Interviewer: The target is a DUF427 domain-containing protein from Phyllobacteriaceae: MQPLAVNSAGRPGALTITPFDGAVTVRFSDAIIASSERAKVLYEEGHDPVFYIPFDDIYFEFLEKTNTTTRSSLKGTASYWRVQAVGGAADDFMWAYETPDTPALAIACHGAFDPDKARIDADPAEDKRHTPHIPE

The starting binder is a nanobody: QLQLVESGGGLVQAGGSMRLSCAASGSISNLNMGWHRQAPGKQRELVAAILSSFPFYDDSVKGRFTISRDNTKNTVYLQMNSLKVEDTAVYYCARNRVRADGSIFYWGQGTQVTVSS

Co-folded model of the target and the binder:
Amino acid sequence: MQPLAVNSAGRPGALTITPFDGAVTVRFSDAIIASSERAKVLYEEGHDPVFYIPFDDIYFEFLEKTNTTTRSSLKGTASYWRVQAVGGAADDFMWAYETPDTPALAIACHGAFDPDKARIDADPAEDKRHTPHIPE
Amino acid sequence: QLQLVESGGGLVQAGGSMRLSCAASGSISNLNMGWHRQAPGKQRELVAAILSSFPFYDDSVKGRFTISRDNTKNTVYLQMNSLKVEDTAVYYCARNRVRADGSIFYWGQGTQVTVSS
């Protein structure tokens, strides 16, 4: 039997995935591991929000997939990667749901990073709405 | 382990303001920190979190509450404005260790906030 995620009301958790409007950069030591303007934020009841970055914006030359996995009742099975860069290494640095369950399909092949090991910087975009959607 | 001590709670009139503080026993730099609350007979719920440098808020408090941190004082703050009776709860400071399958929270002892009409 797999443990269920529980929200503040004691029910199985729900999740929402929304685009992050801005830039997210992930660093380890002196290396940039990911840099994206297409990150998403996963909101899951009972948990704090988490950034997810599409694989296309991740520098996999620093990463090695390992045999570690974990199971989430809403998201599916997460795979893990270790990081190796000049000046250091860390296990379980990134995880991703490569074949997520239905509620988490929008983060398929997006990586999330352990904030205890990664430096994650998020810069929200300035509001640029000053023209209507119609052509001038 | 990191100990967290909340302070600043008390009784406040609806529409008023209050600032909560969370003193940590050690460095909170680069840690995911947050404020949760628990009203009588309800489950503990997220109010605000600061993920490294970026704050997130529950929809019920957006525009009214501000989370911040002072890493030189190892302190996290929650500024609460335009308080409503519905904000009455015990407020807990938390350090969140984020995992793929969930979160492990390390809690303070809590501070009571009571909003009177």

Where do they meet?

Designer: The binder's CDR2 lies against target strands carrying V41, Y43, F51 and I120 to P124. Its CDR3 reaches target H47, D48, W95, P115 and D116. Numbering runs sequentially along each chain, with no antibody scheme. Every structure and binding effect here is computed rather than measured.

Interviewer: Up, down, or flat: binding after the binder change F56M?

Designer: Down, by prediction. F56 in CDR2 rests against target V41, Y43, P49 and F51. Methionine keeps V41 and P49 but loses both aromatic partners, and the pose shifts. A flexible chain probably covers this patch less well than a ring.

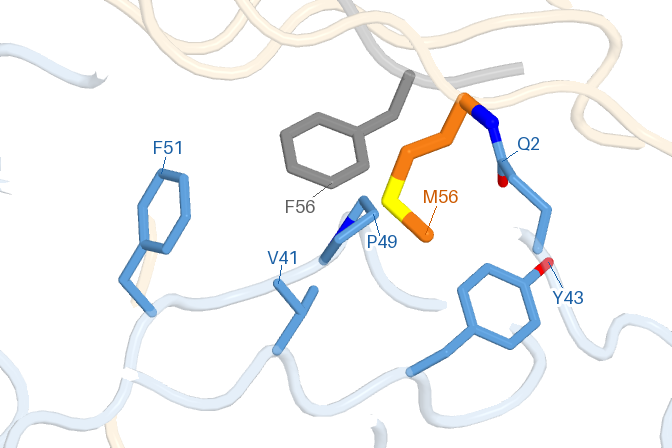
F56M, with the old side chain gray, the new one orange, and target V41, Y43, P49 and F51 blue. Only one of the repeated predictions is pictured each time, with dashes for its possible hydrogen bonds; only those that persist from model to model count as bonds in the text.

Interviewer: What happens to binding in the F56V mutant?

Designer: It likely goes far down. No reliable pose emerges, so the new contacts are unknown. Valine is hydrophobic, but presumably too short to span the surface phenylalanine covers.

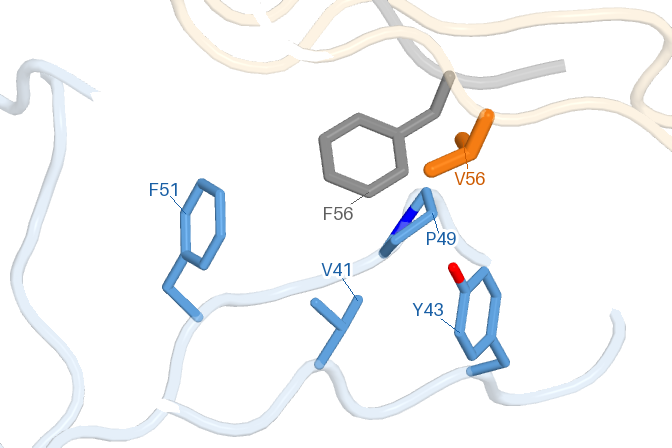
F56V beside target V41, Y43, P49 and F51.

Interviewer: Would F56W make a stronger or a weaker candidate?

Designer: Weaker, the prediction suggests. Tryptophan holds target Y43 and P49 but gives up V41 and F51. The pose shifts, and binder V98 takes over from F105 against target D48. The larger ring system seems a poorer fit despite being aromatic.

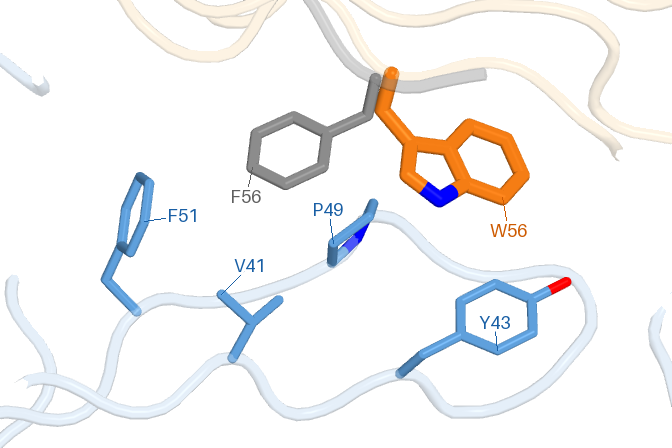
F56W beside target V41, Y43, P49 and F51.

Interviewer: Is F54D better, worse, or the same as the parent sequence?

Designer: Far worse, as computed. Binder F54 lies on target F20, A122 and P124, whereas the mutant cannot be placed with confidence. Putting a charge against that nonpolar patch is probably costly.

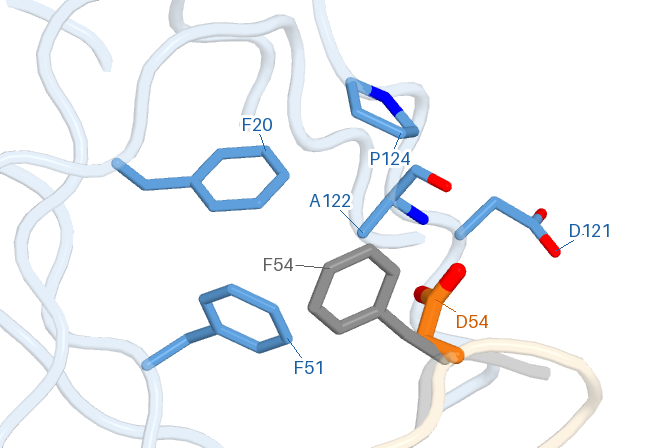
F54D laid onto the parent's pose, with target F20, A122 and P124.

Interviewer: Would G102R be expected to mature affinity?

Designer: Yes, predicted affinity improves, and this mutant becomes the parent sequence. Glycine and arginine both only graze target H47 from this CDR3 position. The pose shifts and binder D101 meets target S72, so the benefit may be indirect, through the shape of the loop.

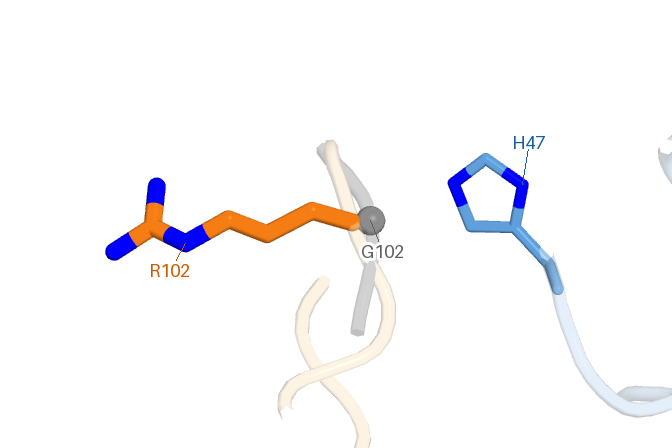
G102R near target H47.

Interviewer: Is R99I neutral as far as binding goes?

Designer: No, it's predicted to be very detrimental. R99 in CDR3 only brushes target W95 and D114, and isoleucine settles against D114. Binder N30 gains contacts along target A118 to I120, but binder N32, S52 and F54 lose theirs with P115, I120 and A122, respectively. Positive charge may matter beside this acidic loop even without close contact.

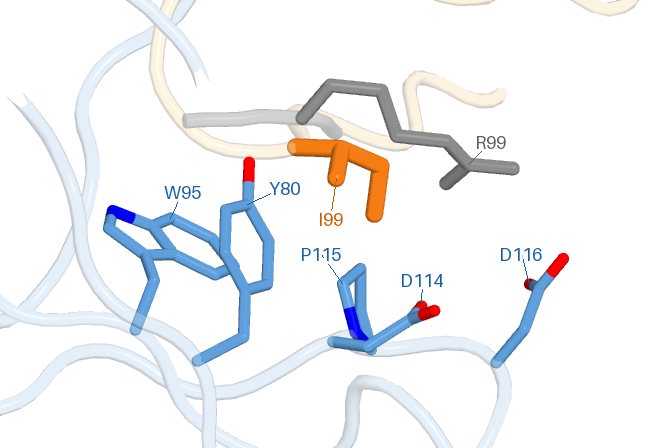
R99I with target W95, D114, P115 and D116.

Interviewer: Up, down, or flat after N96F?

Designer: Far down, in the prediction. N96 in CDR3 hydrogen-bonds to target D48, which phenylalanine can only lean on. Binder D101 also leaves target S72, and F105 leaves H47. Gains elsewhere, including a bond from binder S53 to the target backbone, don't compensate. A bulky nonpolar ring probably makes a poor neighbor for the carboxylate.

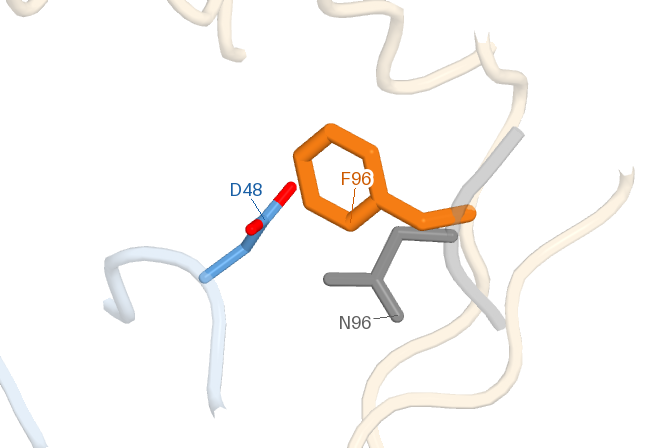
N96F beside target D48.

Interviewer: What happens to binding with F56L?

Designer: It is expected to fall sharply. In this parent sequence F56 touches target V41, P49 and F51, while leucine retains only P49. New contacts from binder N30 don't rescue it. The branched chain apparently cannot stand in for a flat ring.

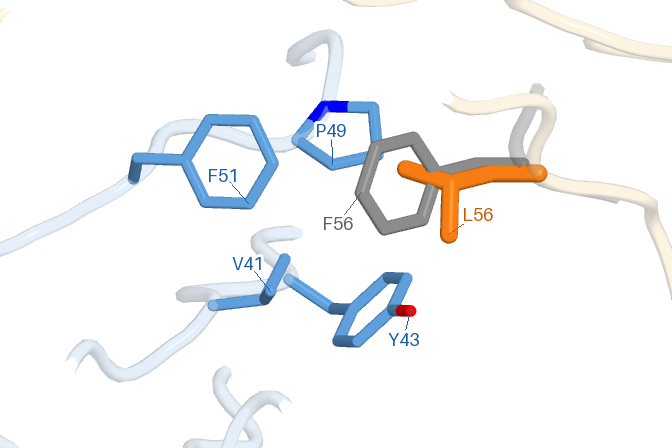
F56L with target V41, Y43, P49 and F51.

Interviewer: Would the S103I mutant be stronger or weaker?

Designer: Much weaker, by prediction. S103 in CDR3 sits against target H47 and hydrogen-bonds to the backbone of D48. Isoleucine removes the hydroxyl and adds bulk, either of which might explain why no convincing pose is found.

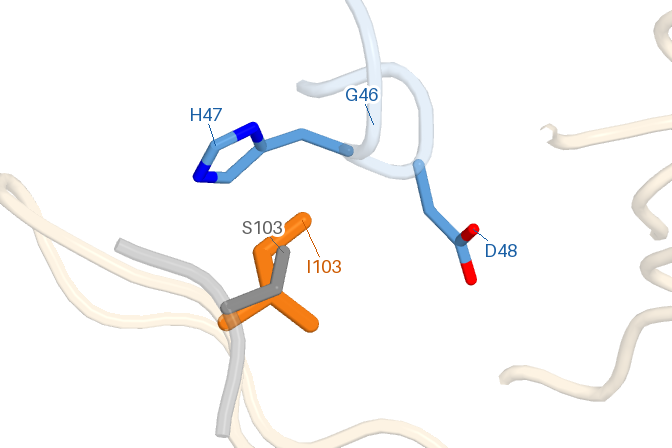
S103I beside target G46, H47 and D48.

Interviewer: Is R95Y better, worse, or the same for binding?

Designer: Far worse, as modelled. R95 in CDR3 forms a salt bridge with target D116, which uncharged tyrosine cannot reproduce. The mutant's placement becomes uncertain, suggesting that the charge pair helps anchor the loop.

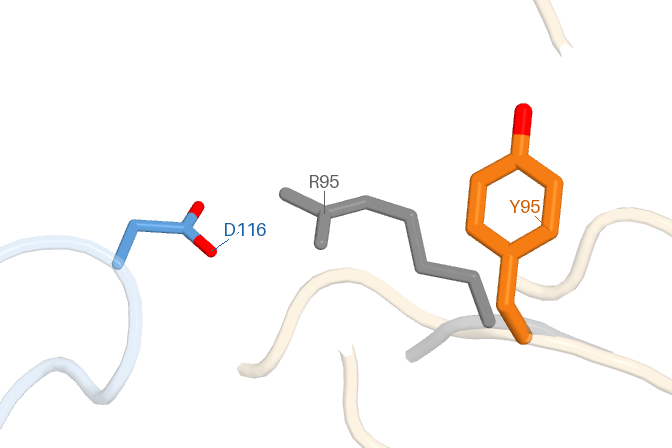
R95Y near target D116.

Interviewer: Would S52F count as affinity-maturing in the predictions?

Designer: No, it erodes predicted affinity. S52 in CDR2 hydrogen-bonds to the backbone of target I120. Phenylalanine merely rests on that residue, and the pose shifts. An exposed strand backbone probably prefers a small polar partner.

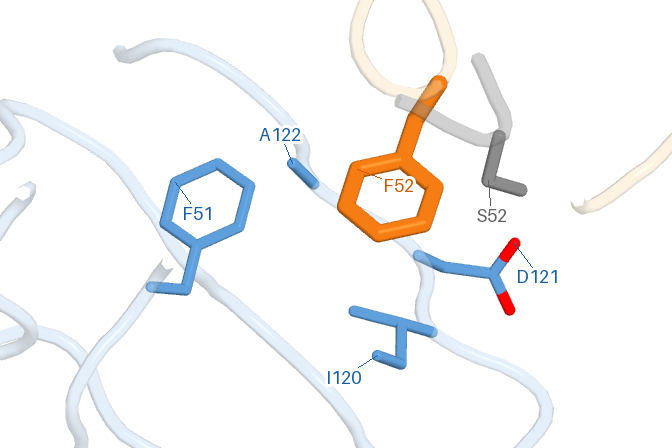
S52F with target F51, I120, D121 and A122.

Interviewer: Is F54A a neutral change?

Designer: No, it's computed to be beneficial, and it joins G102R in the parent sequence. Alanine keeps target F20 and P124 while releasing A122. The pose adjusts: binder A49 meets target P49, and binder S52 touches D121 and moves its hydrogen bond from the backbone of I120 to that of A122. A smaller nonpolar side chain may let CDR2 seat better.

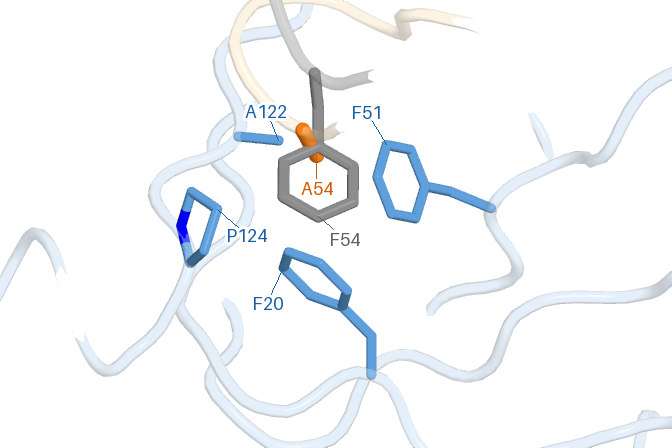
F54A with target F20, F51, A122 and P124.

Interviewer: Binding after F56E: up, down, or flat?

Designer: Steeply down, the prediction says, with no dependable pose. F56 now contacts target F20 as well as V41, Y43, P49 and F51. Glutamate would presumably have to shed water there with no positive partner in return.

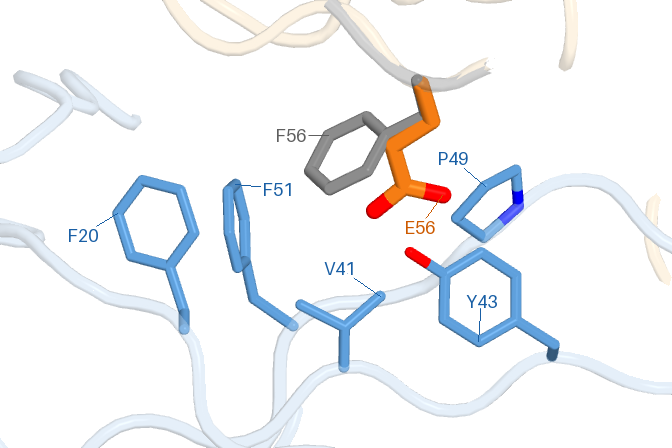
F56E laid onto the parent's pose, with target F20, V41, Y43, P49 and F51.

Interviewer: What happens in the A54H mutant?

Designer: Predicted binding goes down. Histidine adds target F51 and A122 to alanine's contacts, but the pose shifts, binder A49 loses target P49, and binder S52 returns to I120. Bulk here seems to undo the seating that alanine allows, even though the residue itself touches more.

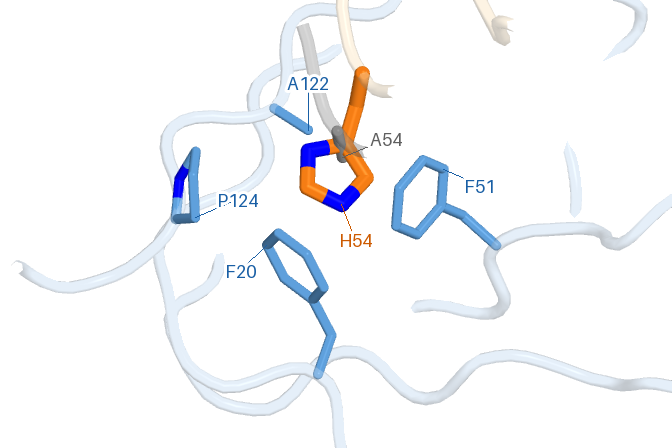
A54H with target F20, F51, A122 and P124.

Interviewer: Would L51I give a stronger or a weaker candidate?

Designer: Stronger, as predicted, so the parent sequence takes it on. Leucine at this CDR2 position touches target P49 and F51, and isoleucine only F51. The contacts don't explain the gain, though branching near the backbone might steady the loop.

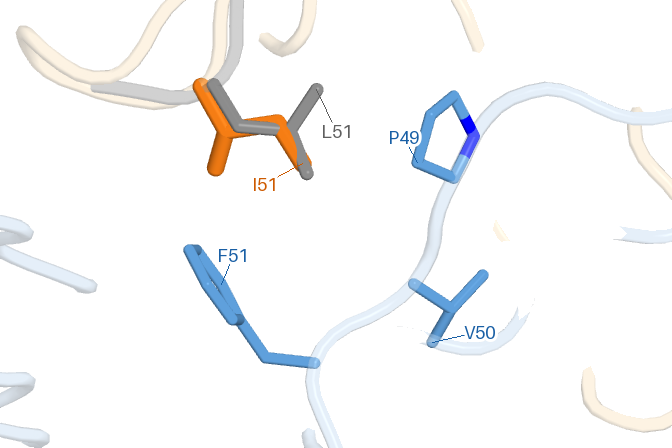
L51I beside target P49, V50 and F51.

Interviewer: Is N30S better, worse, or the same as the parent sequence?

Designer: About the same in the prediction, so N30 stays. This CDR1 asparagine lies against target R119, whereas serine just skims P115. Binder L46 gains contact with target D48, while binder R99 loses a salt bridge it now makes with D116. These differences may be minor or may cancel.

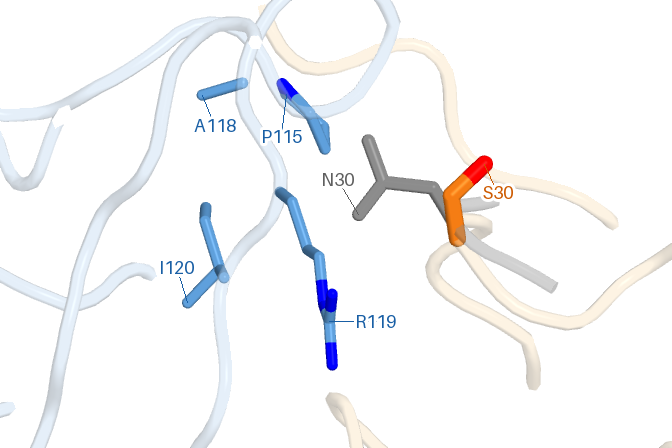
N30S with target P115, A118, R119 and I120.

Interviewer: Would S52T be expected to mature affinity?

Designer: No, computed affinity drops. Threonine keeps the contact with target D121 and the hydrogen bond to the backbone of A122, but no longer nestles against A122. Its extra methyl may hinder a close fit.

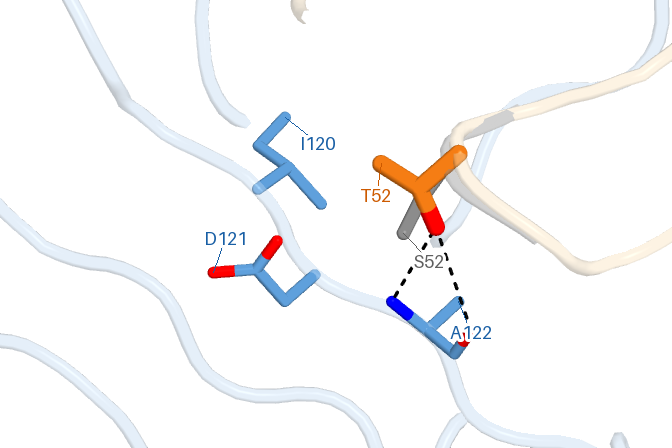
S52T beside target I120, D121 and A122.

Interviewer: Is S52A neutral for binding?

Designer: No, it's predicted to be detrimental. Alanine touches target F51, I120 and D121, and bonds to A122 only backbone to backbone. Binder S53 loses its own bond to A122, while binder A49 and A54 part from target P49 and F20. Serine's hydroxyl probably helps align the whole loop.

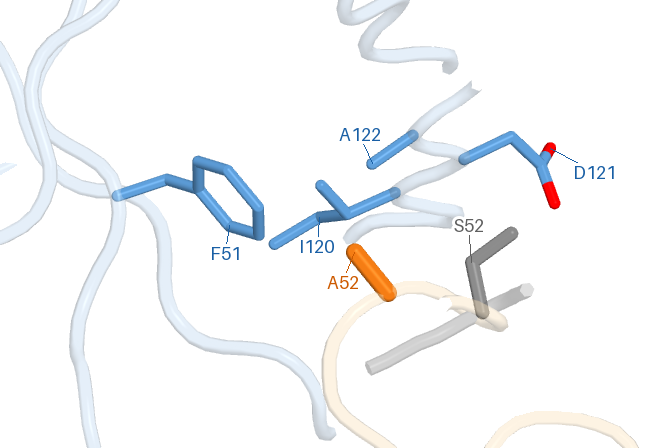
S52A with target F51, I120, D121 and A122.

Interviewer: Which design comes out best overall?

Designer: The one carrying L51I, F54A and G102R. It is predicted to bind far better than the start, with a confidently modelled interface: QLQLVESGGGLVQAGGSMRLSCAASGSISNLNMGWHRQAPGKQRELVAAIISSAPFYDDSVKGRFTISRDNTKNTVYLQMNSLKVEDTAVYYCARNRVRADRSIFYWGQGTQVTVSS

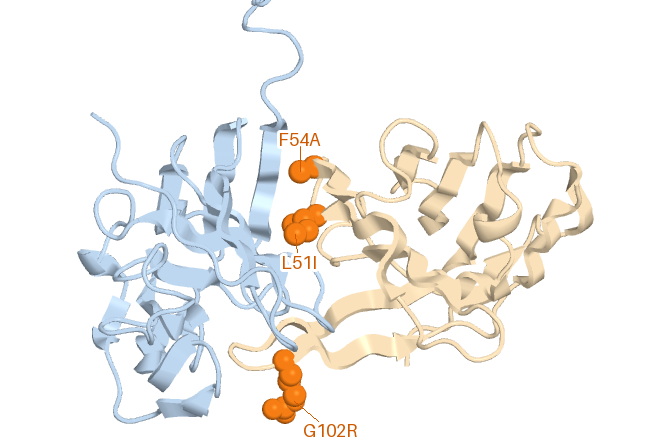
The final complex, with the target pale blue, the binder pale orange, and the side chains changed by L51I, F54A and G102R as orange spheres.

Interviewer: What does this target want from a binder?

Designer: In CDR2, the predictions favor phenylalanine at 56 on the hydrophobic patch of target F20, V41, Y43, P49 and F51. Around it they favor isoleucine at 51, serine at 52 to bond with the strand backbone, and a small nonpolar residue at 54.

In CDR3, they favor arginines at 95 and 99 by the acidic D114 and D116, and compact polar residues at 96 and 103 by H47 and D48. Arginine at 102 helps, perhaps indirectly. Binder R97, V98 and A100 also make contacts, but no mutant tests them.

The predictions argue against acidic residues on the hydrophobic patches, aliphatic or oversized replacements for F56, and bulk at 52 or 54. They also disfavor trading the hydrogen bonds and positive charges of CDR3 for hydrophobic side chains.